The target is a flavodoxin family protein from Fusobacteriaceae.

Target sequence: MTDRTLVVYSSLTGNTKAVAEKIFDIIEGDKEIVSINNIKNVDTDNFQKIIIGFWVDKGTADKRTKDFIKTLSNKKIAFLGTLGADPESQHGNDVRERVSKLCSEKNTLLGGFLCRGKIDPKLVEKMGKFPFKLVHPLTPERLARIEAAKSHPNEKDFLEAQEYFKNIL

Starting binder, the first working design: MSDEELRKELIKEFKETLKQIMEVFRQEGVGDLMKEQLEEQEKAFKKVAKGDLKLAEEAVKDMEKYLKLLKE

Co-folded model of the target and the binder:
């Protein structure tokens, strides 16, 4: 008997929704997907597995996501997070650790995946115009990371997320 | 306005402007990318405001102009 799976996503700019939908596509068995804005319309007691999609805010999951996780117990949880920074940076590792801890307090953590979200190219250009009178300019490496975010999430990101979740669901 | 009163007002204005800039970045999902830059800017400003009030005034104006650019 396969566990019933719920995908819940909290998406600021659409990035988390896009990746969550790709993950939803590869889930086998009884499944449902919902925006966190509509979570009150879903009885979570009907689901044994919950995949939680969030955007990174202040170094962790967004507030609405954190509040939702705290309402859950005795579930198998996996998470997907989107952020502007490199998922494999120290910042990304810290986010992964913090959300993993929250998810495992009252639940079983299956795993978690972080993915870059798209940044508006107009915003990227403005970020490069930051006033440098008091501080050093953005390093070439930081500028390159910002520029790379224009092209995420991409098909490679979607395939990596799908493969990750196939292995832990 | 005394130098000390001006210093306090400039620090308040700078902090308020940085807060709004961070909120724009946060609303666009890039707060984490810019966090370190904004923290460095605040630290540098506090040091400048203790000694060079003319440079501090210029820095407040620069950050206010930047905030306007971000909102365009």

All structures and binding effects described here were predicted by computer; none was measured.

### Mutant 1: E36S, V48F, D62S

Three replacements were made together. On the binder's second helix, Glu36 formed a salt bridge with target Arg142, and Val48 sat at the edge of target Leu134. On the third helix, Asp62 lay against target Pro131 and paired its negative charge with target Lys133.

The result was a large predicted loss, so the working design stayed as it was. The model did not settle on a placement for this mutant, so its new contacts cannot be read. One plausible contributor is that serine at 62 carries no charge to pair with Lys133, but the three replacements cannot be separated.

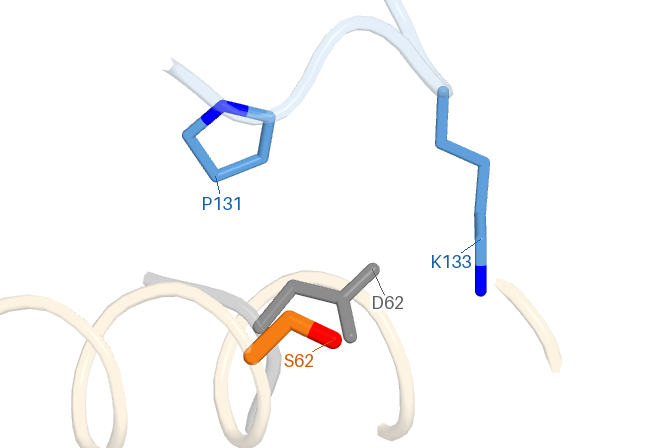
Close-up of D62S laid onto the working design's pose, with the old side chain gray, the new one orange, and target residues Pro131 and Lys133 blue. Throughout, dashed lines are the polar contacts of just the one model drawn; a bond that most other predictions lack is treated as absent in the text.

### Mutant 2: E28H, G29E, Q37F

Glu28, near the end of the first helix, rested against target Leu123. Gly29, in the loop between helices 1 and 2, came only near target Leu12 and Gly84. Gln37, on helix 2, lay against target Phe130 and Leu138, and its side chain hydrogen-bonded to Arg142 and to the backbone of His136.

Together the replacements brought a predicted gain, and this mutant became the working design. His28 kept the contact with Leu123. Glu29 reached Leu12, Thr13 and Trp55, with hydrogen bonds to Thr13, to its backbone and to Asn15. Phe37 gave up the hydrogen bonds of Gln37 but lay against Phe130, Leu138 and Arg142. Elsewhere, the salt bridge from Glu36 to Arg142 disappeared. The gain may owe something to Glu29, which offers a polar side chain where glycine had none, though the other two changed as well.

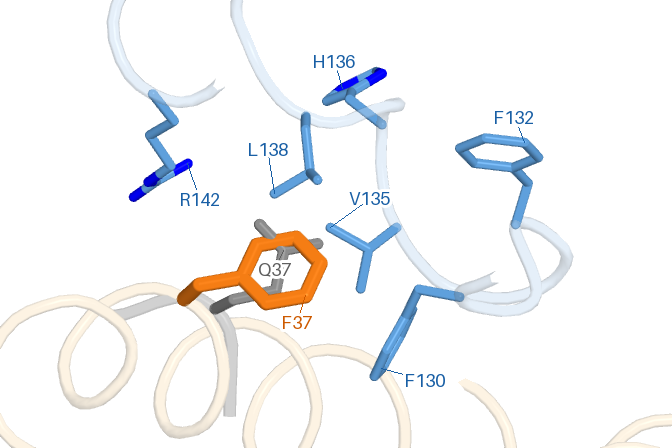
Close-up of Q37F with target residues Phe130, Phe132, Val135, His136, Leu138 and Arg142.

### Mutant 3: D32E, Q41L, M63F

Asp32, on helix 2, hydrogen-bonded to the backbone of target Lys58 and Gly59 and lay against Lys58 and His91. Gln41, further along that helix, touched target Phe130 and Val135. Met63, on helix 3, covered target Phe130 and Pro131.

This was a large predicted loss, and the working design was kept. Again the model gave no dependable placement, so there were no new contacts to compare. Glutamate has the same charge as aspartate but is longer, and may not have fitted the same hydrogen bonds; the other two replacements could equally have contributed.

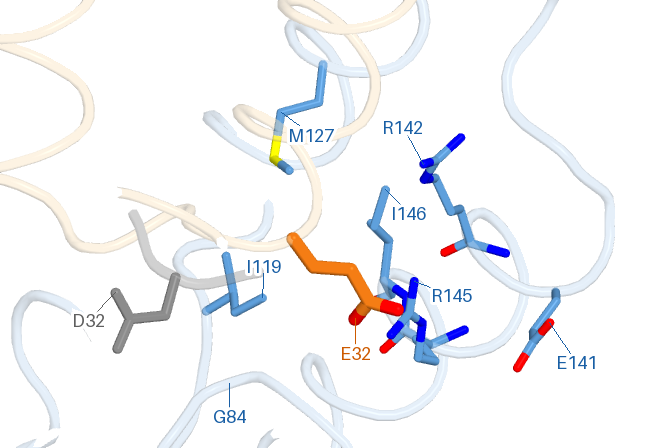
Close-up of D32E laid onto the working design's pose, with target residues Gly84, Ile119, Met127, Glu141, Arg142, Arg145 and Ile146.

### Mutant 4: E29I

This single replacement tested the loop position alone. Glu29 touched target Leu12, Thr13 and Trp55, and hydrogen-bonded to Thr13, to its backbone and to Asn15.

The outcome was a predicted loss, and Glu29 stayed. Ile29 still met Trp55 and now touched Gly84 and Gly117, but every hydrogen bond at this position was gone. The likely reason is that isoleucine's side chain is purely hydrophobic and cannot replace those bonds. A salt bridge between binder Glu40 and target Arg142 also disappeared.

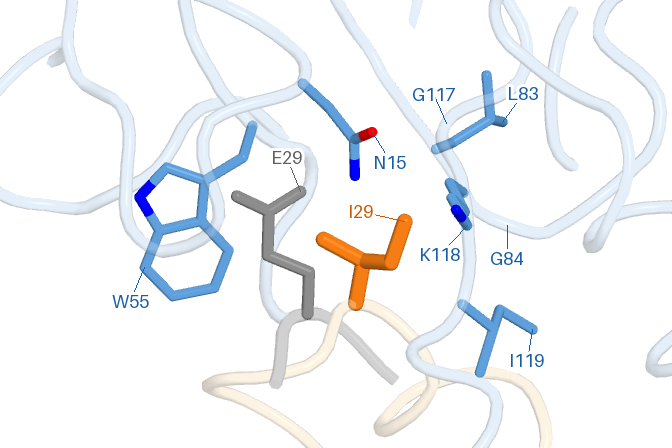
Close-up of E29I with target residues Asn15, Trp55, Leu83, Gly84, Gly117, Lys118 and Ile119.

### Mutant 5: H28I, V30K, F37W

His28 rested against target Leu123. Val30, at the start of helix 2, sat against target Ile119. Phe37 lay against target Phe130, Leu138 and Arg142.

A large predicted loss followed, and the working design did not change. The mutant's placement was too uncertain to give contacts. Lysine would put a positive charge where valine had met hydrophobic Ile119, which may have hurt, but nothing here separates V30K from its two companions.

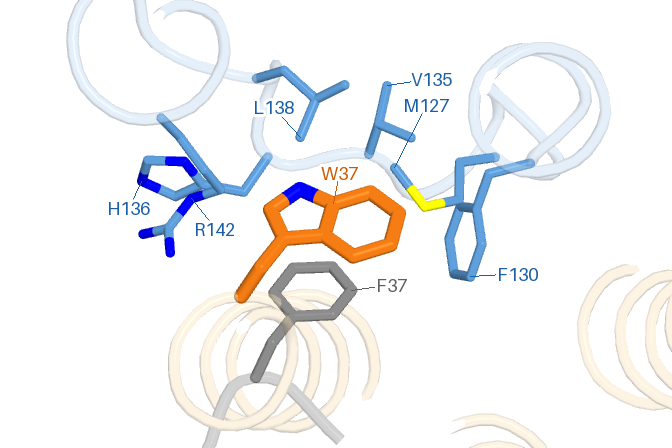
Close-up of F37W with target residues Met127, Phe130, Val135, His136, Leu138 and Arg142.

### Mutant 6: E29H

The loop position was changed alone again. Glu29 still had its contacts with target Leu12, Thr13 and Trp55, and its hydrogen bonds to Thr13, the Thr13 backbone and Asn15.

Histidine gave a predicted loss, so Glu29 was retained. His29 kept one hydrogen bond to Thr13 and its contact with Trp55, but lost Leu12, Asn15 and the bond to the Thr13 backbone. Being polar was apparently not enough; the loss probably reflects the smaller set of hydrogen bonds.

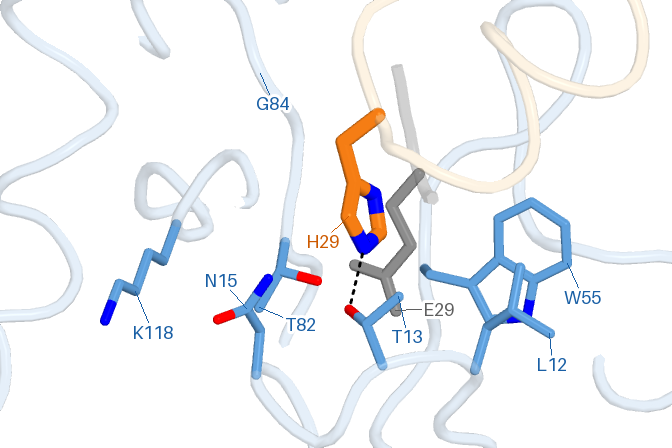
Close-up of E29H with target residues Leu12, Thr13, Asn15, Trp55, Thr82, Gly84 and Lys118.

### Mutant 7: L33E, A44S, V48K

All three positions lie on helix 2. Leu33 sat against target Ala85, Arg145 and Ile146, while Ala44 and Val48 both rested against target Leu134.

The combination produced a predicted gain and became the working design. Glu33 formed a salt bridge with Arg145, the Ser44 side chain hydrogen-bonded to the backbone of Leu134, and Lys48 kept its contact with Leu134. Phe37, itself unchanged, now also touched target His136 and Pro137. A negative side chain facing Arg145 is a reasonable explanation for part of the gain, but the trial does not show how much each replacement gave.

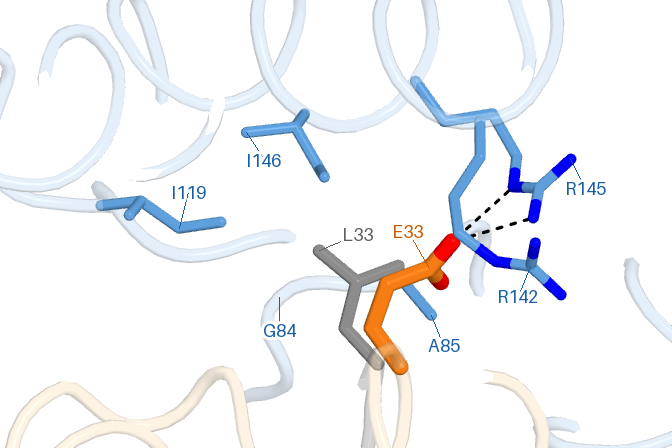
Close-up of L33E with target residues Gly84, Ala85, Ile119, Arg142, Arg145 and Ile146.

### Mutant 8: E29I, E36Y, A59V

Glu29 held its usual contacts and hydrogen bonds with target Leu12, Thr13, Asn15 and Trp55. Glu36 was now only near target Arg142. Ala59, on helix 3, lay against target Lys133 and Leu134.

The model returned a large predicted loss, and the working design stood. No reliable placement emerged, so the new contacts are unknown. Losing the hydrogen bonds of Glu29 probably contributed, since E29I alone had already scored a loss in an earlier background. What E36Y and A59V added cannot be told.

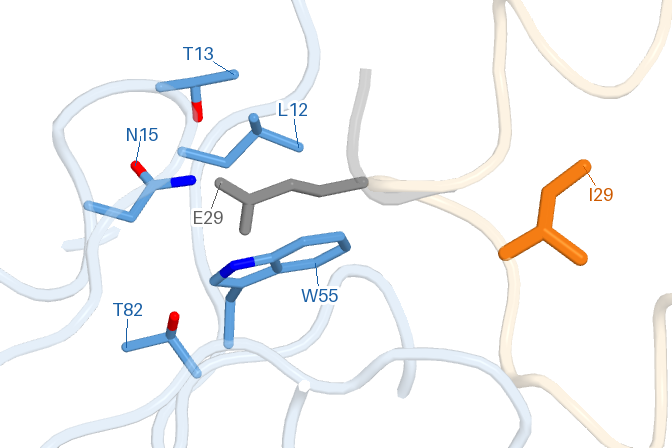
Close-up of E29I laid onto the working design's pose, with target residues Leu12, Thr13, Asn15, Trp55 and Thr82.

### Mutant 9: R26S, D32Y, L69M

Arg26, on helix 1, touched target Trp55 and formed a salt bridge with target Asp57, despite the nearby positive charge of target Lys58. Asp32 hydrogen-bonded to target His91 and to the backbone of Lys58 and Gly59. Leu69, near the end of helix 3, made a hydrogen bond from its own backbone to target Lys126 and lay against Lys126 and Lys129.

Here came another large predicted loss, leaving the working design in place. Ser26 had no lasting contact with the target, and Tyr32 touched only His91. Met69 kept all of Leu69's contacts. The loss therefore more likely came from the missing charge and hydrogen bonds at 26 and 32, though the trial cannot divide it between them.

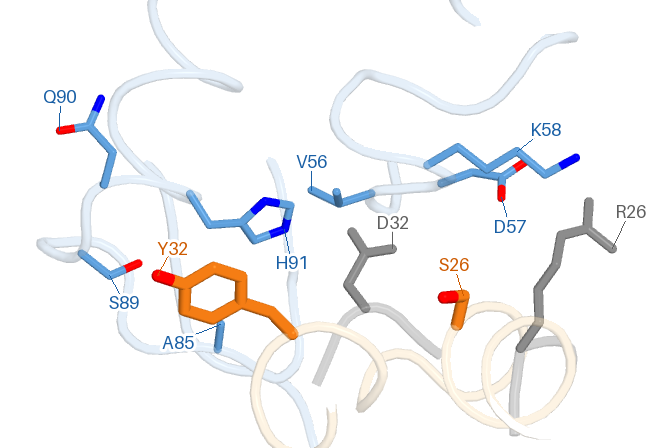
Close-up of D32Y and R26S with target residues Val56, Asp57, Lys58, Ala85, Ser89, Gln90 and His91.

### Mutant 10: R26E, E29G, K48Q

Arg26 paired with target Asp57 and touched Trp55. Glu29 held its hydrogen bonds to target Thr13 and Asn15. Lys48 rested against target Leu134.

The mutant showed a large predicted loss, and none of its replacements was carried forward. Glu26 now sat close to Asp57 with the same negative charge, which should repel. Gly29 was merely near Val56 and Gly84, while Gln48 still touched Leu134. The reversed charge at 26 is a likely cause, but the contacts lost at 29 may matter as well.

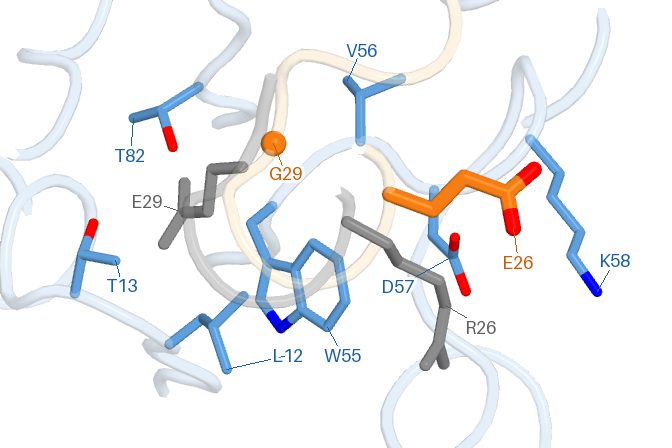
Close-up of E29G and R26E with target residues Leu12, Thr13, Trp55, Val56, Asp57, Lys58 and Thr82.

### Mutant 11: D32S, E33Y, F45M

Asp32 hydrogen-bonded to target His91 and to the backbone of Lys58 and Gly59. Glu33 formed its salt bridge with target Arg145. Phe45, on the same helix, lay against target Leu134.

This trio gave a large predicted loss, so the working design remained. Tyr33 actually made more contacts than Glu33, touching Gly84, Ala85, Arg145 and Ile146 and hydrogen-bonding to the backbone of Gly84 and Ala85. Ser32, by contrast, was only near Val56 and His91, and Met45 had no stable partner on the target. The contacts point toward 32 and 45 rather than 33, without proving it.

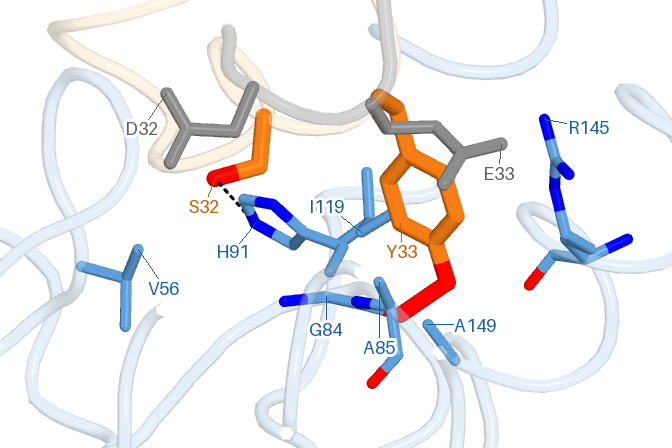
Close-up of E33Y and D32S with target residues Val56, Gly84, Ala85, His91, Ile119, Arg145 and Ala149.

### Mutant 12: F14Y, R26K, D62T

Phe14, on helix 1, touched target Val135. Arg26 had its salt bridge with target Asp57, and Asp62 had its own with target Lys133 while lying against Pro131.

The three together brought a large predicted loss, and the working design was unchanged. Tyr14 was left at the margin of Val135. Lys26 kept the positive charge but not the pairing with Asp57, and came only near Trp55. Thr62 touched Pro131 and Leu134 without a salt bridge. Losing two charge pairs at once is the likeliest explanation.

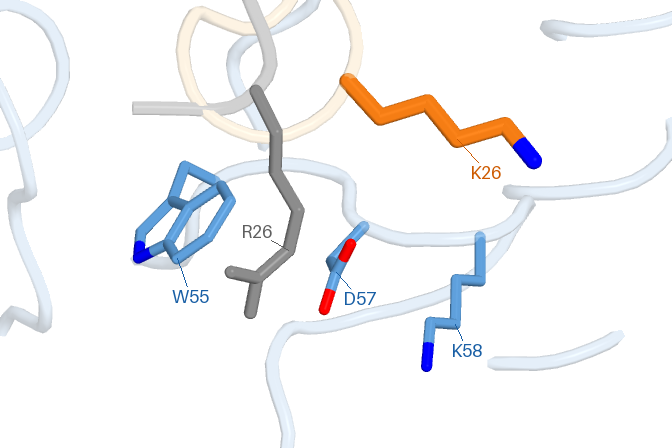
Close-up of R26K with target residues Trp55, Asp57 and Lys58.

### Mutant 13: Y66V

Tyr66, on helix 3, touched target Lys126, Lys129, Phe130 and Pro131, and its side chain hydrogen-bonded to the backbone of Lys126.

This single replacement gave a predicted loss, and Tyr66 stayed. Val66 kept only the contact with Phe130. Valine is smaller and has no hydroxyl group, which probably explains the loss, although some contacts elsewhere shifted too.

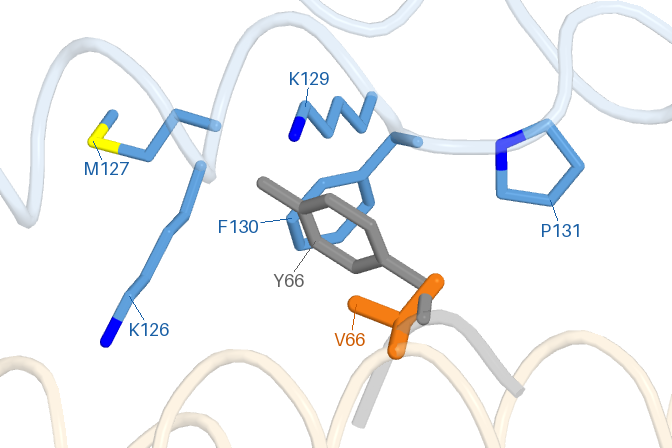
Close-up of Y66V with target residues Lys126, Met127, Lys129, Phe130 and Pro131.

### Mutant 14: F37E, E40Q, K48Q

Phe37 lay against target Phe130, His136, Pro137, Leu138 and Arg142. Glu40, one turn along helix 2, was close to Arg142, and Lys48 rested against target Leu134.

The outcome was a predicted loss, and the working design was kept. Glu37 touched only Leu138, Gln40 moved against His136, and Gln48 was left at the fringe of Leu134. A charged side chain suits the largely hydrophobic surroundings of 37 poorly, which may explain much of the loss, but the other replacements also took part.

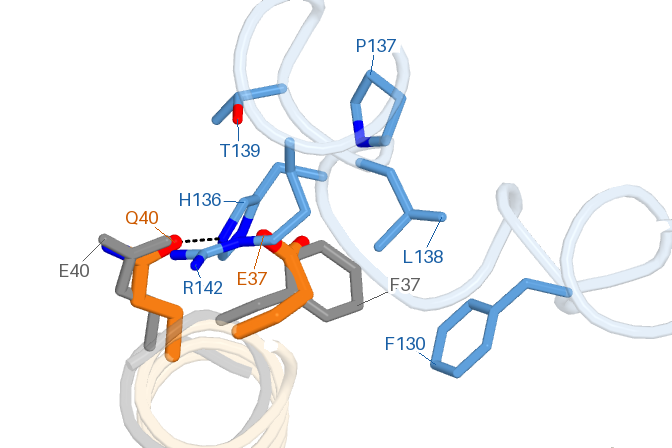
Close-up of F37E and E40Q with target residues Phe130, His136, Pro137, Leu138, Thr139 and Arg142.

### Mutant 15: V30I

Val30, at the start of helix 2, touched target Ile119 and Met127.

This one replacement gave a predicted gain and became the working design. Ile30 kept Ile119 and reached Ile146, while the contact with Met127 was lost. Isoleucine is slightly larger than valine and equally hydrophobic, which suits these neighbors. Elsewhere, the backbones of binder Phe45 and target Leu134 formed a hydrogen bond.

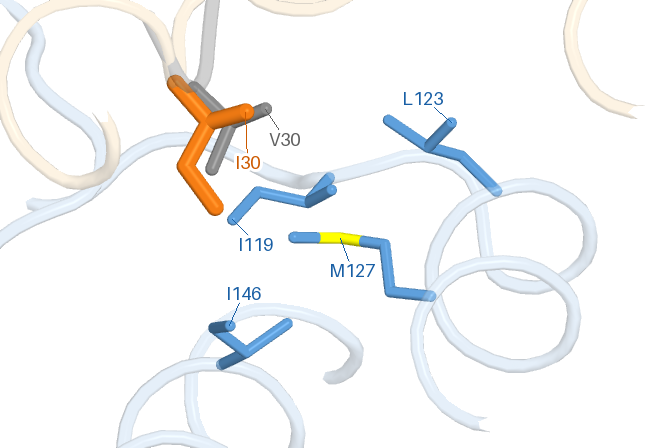
Close-up of V30I with target residues Ile119, Leu123, Met127 and Ile146.

### Mutant 16: F14Q, E29M, L69V

Phe14 touched target Val135. Glu29 kept its hydrogen bonds to target Thr13 and Asn15, and Leu69 its backbone hydrogen bond to target Lys126 and its contacts with Lys126 and Lys129.

The replacements led to a large predicted loss and were not carried forward. Gln14 found no lasting contact. Met29 touched Trp55, Thr82 and Leu83 but formed no hydrogen bonds. Val69 kept the backbone bond but no longer touched Lys129. The missing hydrogen bonds at 29 are a likely factor, alongside possible harm at 14 and 69.

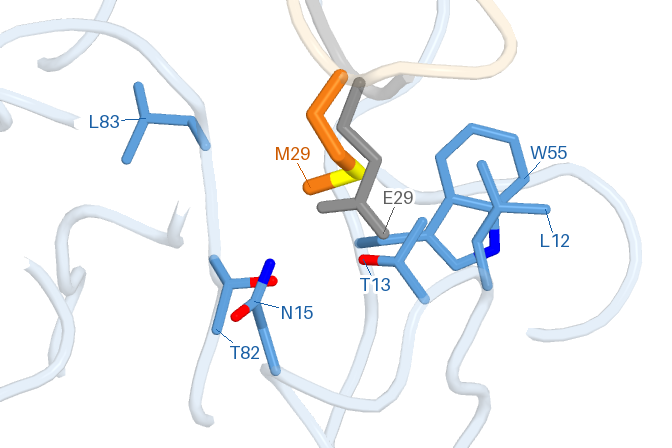
Close-up of E29M with target residues Leu12, Thr13, Asn15, Trp55, Thr82 and Leu83.

### The best design and what this target wants

The best design overall was mutant 15, which carried E28H, G29E, V30I, L33E, Q37F, A44S and V48K. Against the starting binder it showed a large predicted gain.

Final binder: MSDEELRKELIKEFKETLKQIMEVFRQHEIGDEMKEFLEEQEKSFKKKAKGDLKLAEEAVKDMEKYLKLLKE

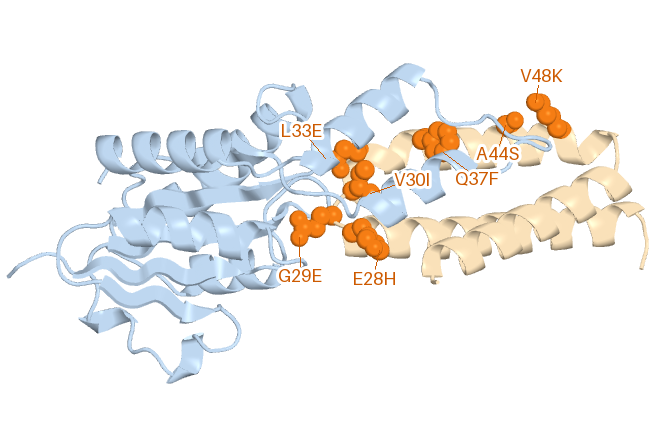
The whole final complex, with the target pale blue, the binder pale orange, and the side chains that differ from the start shown as orange spheres.

The predictions favor polar side chains at one end of the interface. Position 29 has the clearest support: glutamate bonds to target Thr13 and Asn15, and isoleucine and histidine each lost when tried alone. Arginine at 26, facing target Asp57, and aspartate at 32, bonding near Lys58, Gly59 and His91, also look important. Every replacement there came with a large predicted loss, but always in company.

The middle of helix 2 calls for hydrophobic side chains. Isoleucine at 30, beside target Ile119 and Ile146, beat valine in a direct test. Phenylalanine at 37 suits the surface around Phe130 and Leu138; glutamate and tryptophan there belonged to losing groups. Phe45 appears useful against Leu134, though it was never tested alone.

On helix 3, Tyr66 should stay, since it combines broad contact with a hydrogen bond to the backbone of Lys126. An acidic residue at 62 is favored opposite Lys133, with the caution that its replacements were always grouped. Glu33 arrived with a gain, but its salt bridge to Arg145 is absent from the final model, so its role is less certain.

What the predictions advise against is giving up the hydrogen bonds at 29, placing a negative charge at 26 beside Asp57, or trimming Tyr66. Whether the final design truly binds is unknown until it is tested in the laboratory.